The target was a LysR family transcriptional regulator from Pseudomonadota.

Target sequence: MTKSPPERPLGLQLRVLLPDPPGGPPAMGPGKAELLEGIRDTGSIAAAGRRMGMSYKRAWFLVEAMNGTFRGALVEASKGGTGGGRAALTPLGATILAAYRRLEQLAAEAGAAELAVMREALAPEREGQPADATQTSQPKPAAS

Starting minibinder sequence: MRIFDFITEEQYKRYVEIFKRFEKEFGDFTLEDPLKMLEEAARSPYSDDEKQEIVYFVLSFVYYYFYEKKQ

All structures and effects on binding described here were predicted by a computer model, and none was measured.

The replacement E40Q, in helix 3 of the binder, was predicted to impair binding severely. In the starting design, E40 made a hydrogen bond to target S55 and lay against target R58. The mutant could not be placed on the target with confidence, so its contacts were unknown. Glutamine has nearly the shape of glutamate and can still form hydrogen bonds, but it is neutral, which suggested that a negative charge beside the target's arginine mattered. The starting design remained the running best.

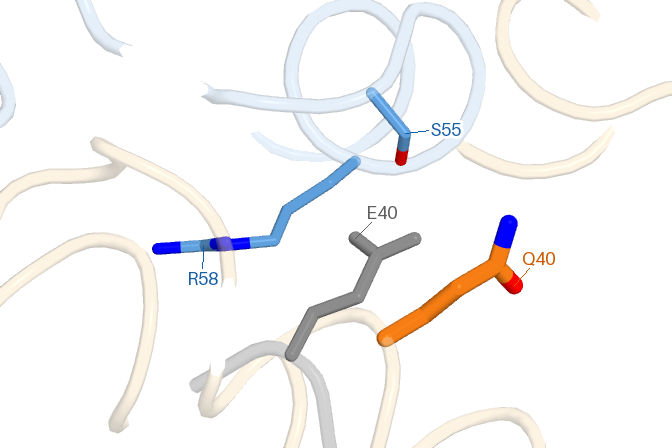
E40Q laid onto the earlier design's pose, with the old side chain in gray, the new one in orange and target residues S55 and R58 in blue. Here and below, any dashes link polar atoms that lie close in one sampled model; the description keeps to bonds found in a majority of the models.

With F6L, in helix 1, the modelled interface was essentially unchanged in quality. The binder's phenylalanine had only grazed target P21, and leucine did the same, while nearby binder T8 lost its contact with target D20. A side chain so marginal to the interface probably had little to gain or lose from an exchange between hydrophobic residues. The replacement was not kept.

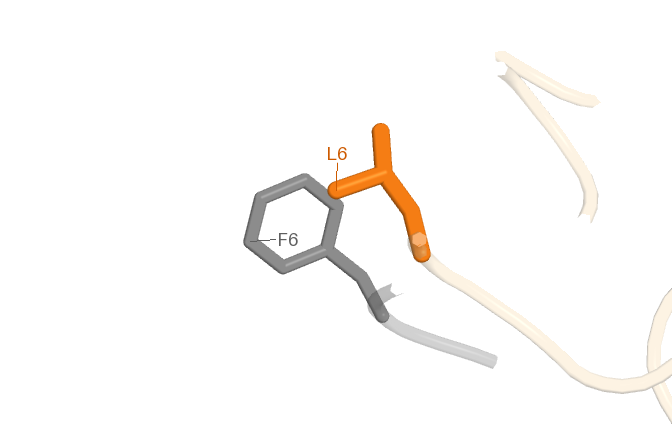
The F6L site, with no target residue close enough to be drawn.

The modelled interface deteriorated with E53K, in helix 4. Binder E53 had formed a salt bridge with target K32 while resting among target P25, F61, L62 and A65. The mutant adopted a different pose, in which the lysine merely brushed target D20. Reversing the charge would turn an attraction to K32 into a repulsion, a plausible reason for the original arrangement to give way. Glutamate was retained.

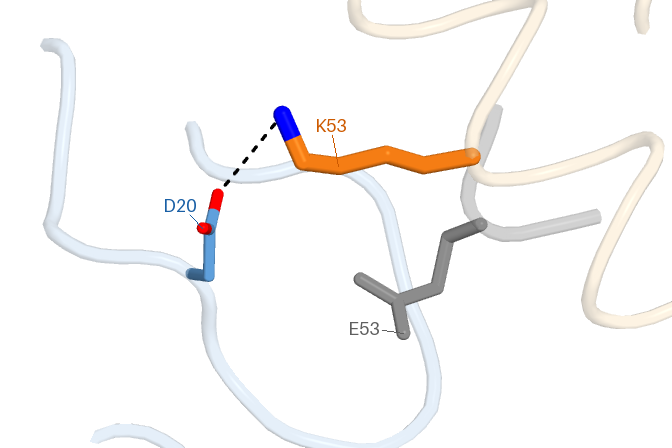
E53K near target D20, with the old binder laid onto the new pose.

F22T, in helix 2, was predicted to impair binding. The ring of binder F22 had lain against both K57 and W60 of the target, whereas threonine reached only W60. Contacts also disappeared between binder R21 and target W60, and between binder E40 and target R58. An aromatic ring can cover the hydrocarbon stem of a lysine as well as part of a neighbouring tryptophan, and the small, partly polar threonine was apparently unable to span that surface. The mutant was set aside.

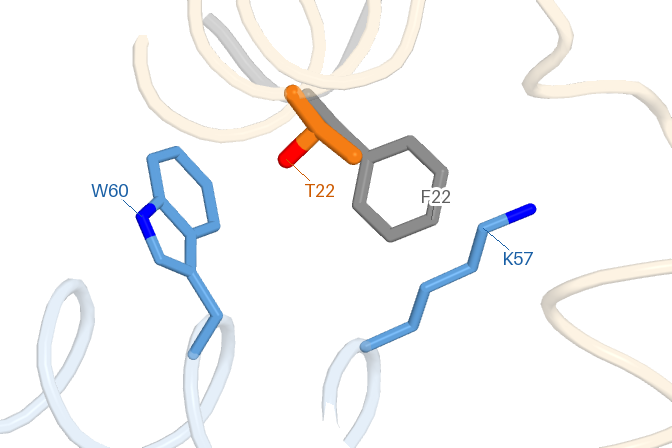
F22T beside target K57 and W60.

Y15L, in the same helix, caused the modelled interface to deteriorate. Both the tyrosine and the leucine touched target F61, so the residue's immediate partner did not explain the difference. Farther away, binder E40 and I54 both lost contact with target R58. The tyrosine may have met the phenylalanine ring more favorably, or helped to hold the binder's helices in position. The starting design was still the running best.

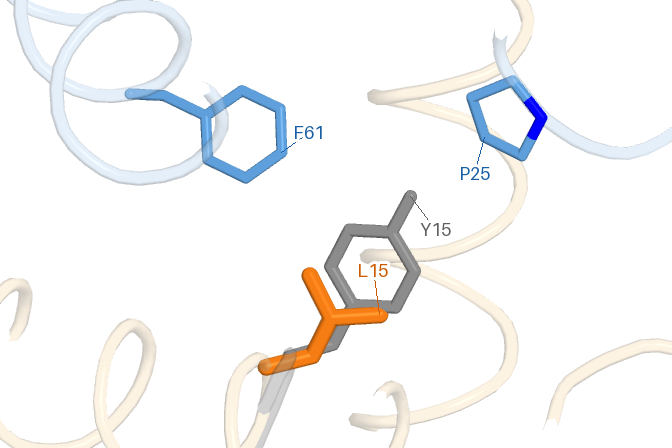
Y15L with target P25 and F61.

For E53L, the prediction was a severe impairment of binding. No reliable pose emerged, and the replacement was dropped. Leucine might seem suited to the nonpolar target residues around this position, P25, F61, L62 and A65, but it cannot reproduce the glutamate's salt bridge to target K32. Taken with E53K, the result suggested that the site needed the acidic group itself, since a neutral side chain did not serve either.

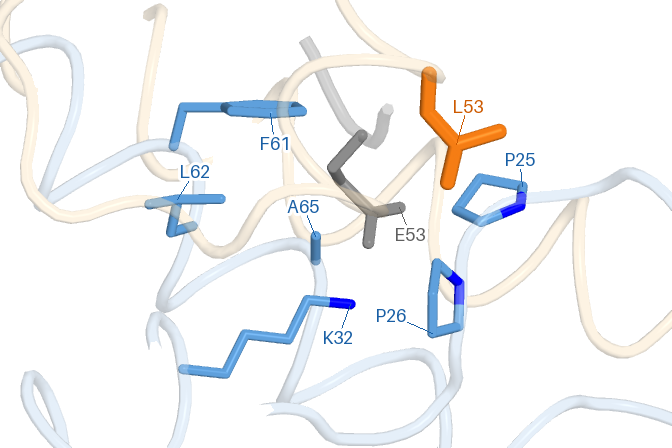
E53L laid onto the earlier design's pose, among target P25, P26, K32, F61, L62 and A65.

The modelled interface deteriorated sharply with R21Y, in helix 2. Binder R21 had served in two ways, lying against target W60 and forming a salt bridge with target E64. Arginine suits such a pairing because its flat, charged end can associate with both aromatic rings and carboxylates. Tyrosine offers a ring but no positive charge, so loss of the ion pair was a likely cause, although the mutant's placement was too uncertain to show it. Arginine stayed in the running best.

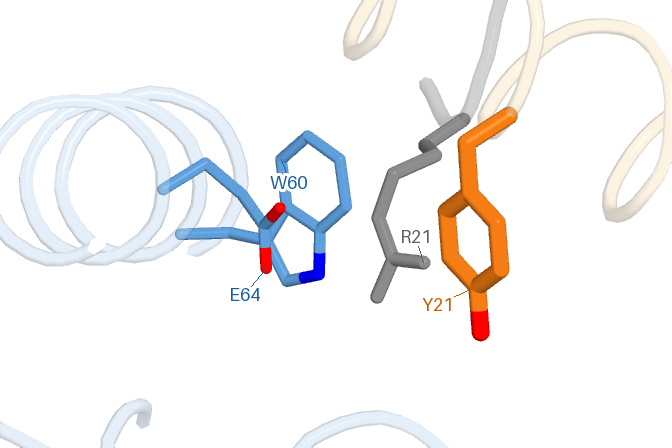
R21Y laid onto the earlier design's pose, next to target W60 and E64.

E53F was predicted to impair binding greatly. The phenylalanine touched target F61 and A65, but lacked the glutamate's contacts with target P25 and L62 and its salt bridge to target K32. The pose shifted: binder D49 gained a salt bridge to target R15, and binder E50 settled against target R58, while binder T8, Y15 and D49 lost their packing with target P21, F61 and G29, respectively. The new interactions evidently did not compensate. Basic, aliphatic and aromatic side chains had now all fared worse than glutamate, pointing to the ion pair with K32 as an anchor, and E53 was again retained.

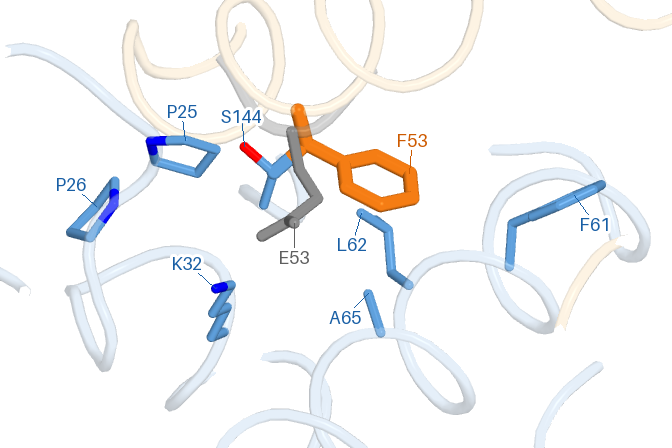
E53F with surrounding target residues, including P25, K32, F61, L62 and A65.

With E50K, also in helix 4, the modelled interface deteriorated severely. Binder E50 had formed a salt bridge with target R58 and touched target L62. The model found no trustworthy arrangement for the mutant, which was discarded. The replacement both removed an acid and introduced a long, positively charged side chain close to R58. Repulsion from that arginine was a reasonable explanation, but this mutant alone could not show whether the original salt bridge was needed.

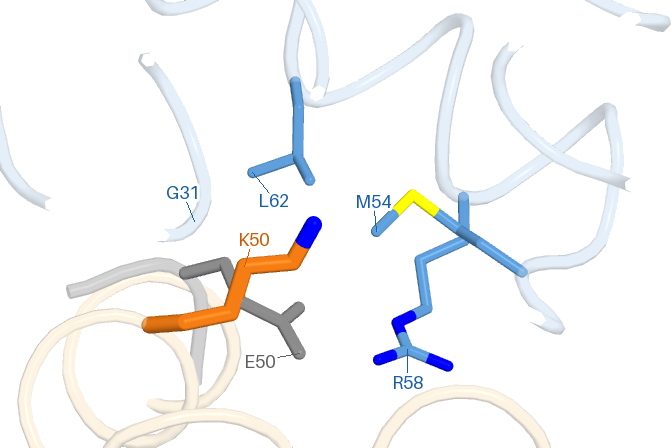
E50K laid onto the earlier design's pose, with target G31, M54, R58 and L62.

The replacement I18L, in helix 2, was predicted to impair binding. Leucine met the same target residues as isoleucine, namely F61, E64 and A65. Its neighbours along the helix were affected, however: binder R14 lost its hydrogen bond to the backbone of target G68, and binder R21 no longer rested on target W60. The two side chains are isomers that branch at different carbons, so the result probably reflected a fit sensitive to shape. Isoleucine was kept.

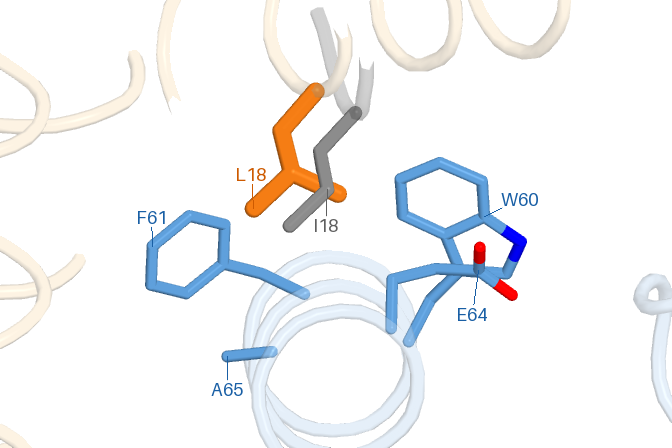
I18L facing target W60, F61, E64 and A65.

I18K made the modelled interface deteriorate greatly. Lysine still reached target F61 and A65, but it lost the contact with target E64 and formed no salt bridge there, despite the complementary charge. The hydrogen bond from binder R14 to target G68 again disappeared, as did the contact of binder T8 with target D20. Placing a charged group against a largely nonpolar patch costs hydration, which may explain why lysine fared worse than leucine. The starting design continued as the running best.

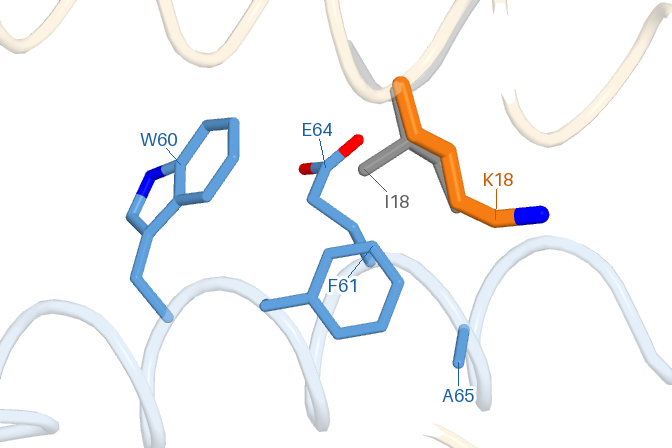
I18K facing target W60, F61, E64 and A65.

With E50V, the modelled interface improved. Valine gave up the salt bridge to target R58, kept the contact with target L62 and added one with target G31. Nearby, binder D49 gained a hydrogen bond to the backbone of target G29, and binder Y46 came against target M54. Several interactions were lost, including the salt bridge from binder D33 to target K57, the hydrogen bond from binder E40 to target S55 and the contact of binder T8 with target D20.

A compact hydrophobic residue probably fitted the surface formed by the target's glycine and leucine better, letting this end of helix 4 sit more snugly. The salt bridge at position 50 was thus dispensable, which supported the view that E50K had suffered from what lysine introduced. The E50V mutant became the running best.

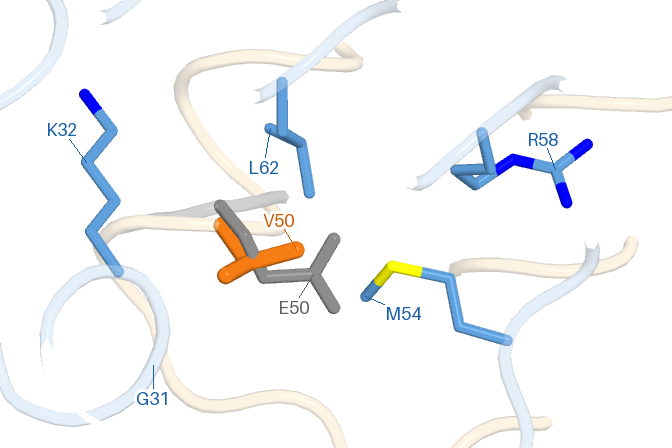
E50V among target G31, K32, M54, R58 and L62.

On that background, D49E was predicted to impair binding. Binder D49, in helix 4, had nestled against target P26, G29 and G31 and made hydrogen bonds to the backbone of target G29, G31 and K32. Glutamate preserved the bonds to G31 and K32 but lost the one to G29, and its packing moved from G31 to K32. Binder Q52, E53 and I54 also lost close contacts with target P26, K32 and R58, respectively. Since the charge was unchanged, the extra methylene was the likely cause: backbone groups have little freedom to follow a displaced carboxylate. Aspartate was retained.

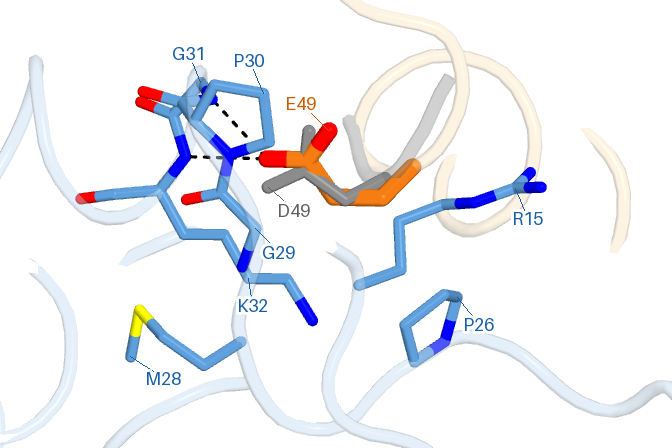
D49E beside target R15, P26 and the stretch from M28 to K32.

Y46W, in the binder loop preceding helix 4, was predicted to improve binding. In the running best, the tyrosine touched only target M54. Tryptophan kept that contact, extended across target G53 and R58, and made a hydrogen bond to the backbone of target M52. Binder I54 also gained contact with target F61. The indole seemed well matched to this site, since its broad face can cover methionine and arginine side chains while its NH can donate to a backbone carbonyl. The replacement was carried forward, making E50V/Y46W the running best.

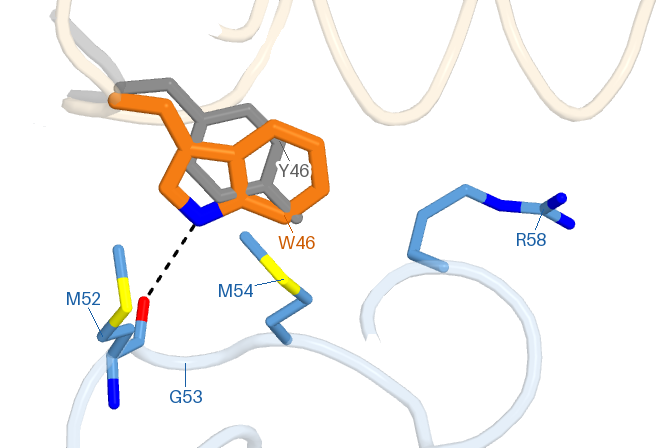
Y46W with target M52, G53, M54 and R58.

The modelled interface deteriorated when F26A was introduced into helix 2. Binder F26 had lain against target Y56, K57 and W60, whereas alanine made no persistent contact with the target. Binder I18 gained a contact with target W60, but binder E25 lost its own. Reducing the side chain to a methyl group presumably left this largely aromatic patch uncovered, much as shortening binder F22 had withdrawn a contact from it. The running best was unchanged.

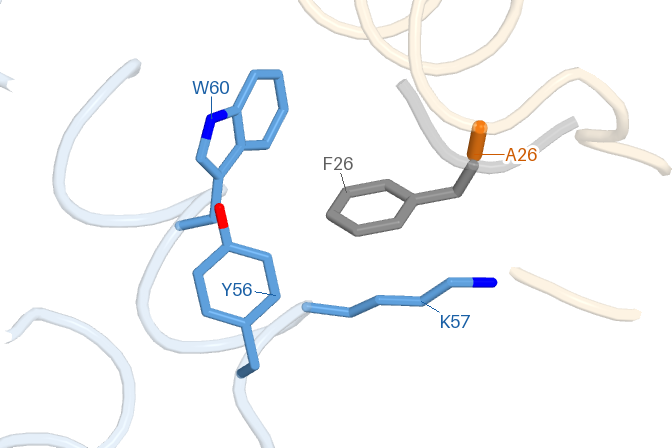
F26A opposite target Y56, K57 and W60.

F22Y left predicted binding about the same. Tyrosine rested against target K57 and W60 just as phenylalanine had, and its hydroxyl added no hydrogen bond to the target. Set beside F22T, this suggested that position 22 depended on the size and flat surface of the ring, and could tolerate a polar group at its tip. With no advantage, the replacement was not adopted.

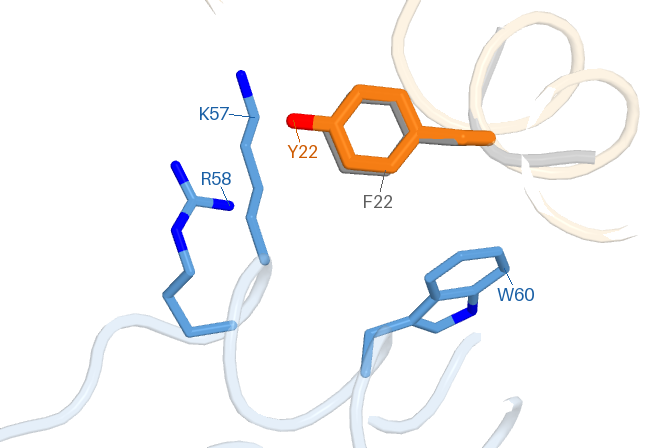
F22Y with target K57, R58 and W60.

The best design overall was E50V/Y46W. Its interface was modelled with confidence, and the two replacements together were predicted to improve binding greatly over the starting design.

Final sequence: MRIFDFITEEQYKRYVEIFKRFEKEFGDFTLEDPLKMLEEAARSPWSDDVKQEIVYFVLSFVYYYFYEKKQ

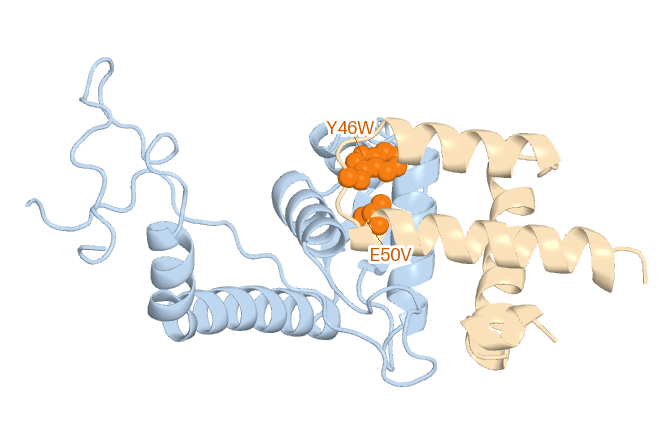
The whole final complex, with the target in pale blue, the binder in pale orange and the side chains introduced by E50V/Y46W as orange spheres.

The predictions favored a binder that covered the target helix bearing W60 and F61 with well-fitted hydrophobic side chains. On binder helix 2, this meant tyrosine at 15, isoleucine at 18 and aromatic rings at 22 and 26, with either phenylalanine or tyrosine serving at 22. Binder M37, I54 and F57 completed the packing around target F61, although they were not varied. Around this core, the preferred charges complemented those of the target, with binder R21 paired to target E64, binder E40 to target R58 and binder E53 to target K32. Along the target backbone from G29 to K32, the model favored a short aspartate at binder position 49, next to a compact, nonpolar valine at 50 for target G31 and L62. At binder position 46 it preferred tryptophan, which engaged the target from M52 to M54 as well as R58.

The changes to avoid, by these predictions, were removing the charges at binder positions 21, 40 and 53, placing lysine at 18, 50 or 53, and exchanging the rings at 15, 22 and 26 for smaller side chains. Even the conservative I18L and D49E were disfavored, suggesting that those sites required a particular shape and length as well as suitable chemistry.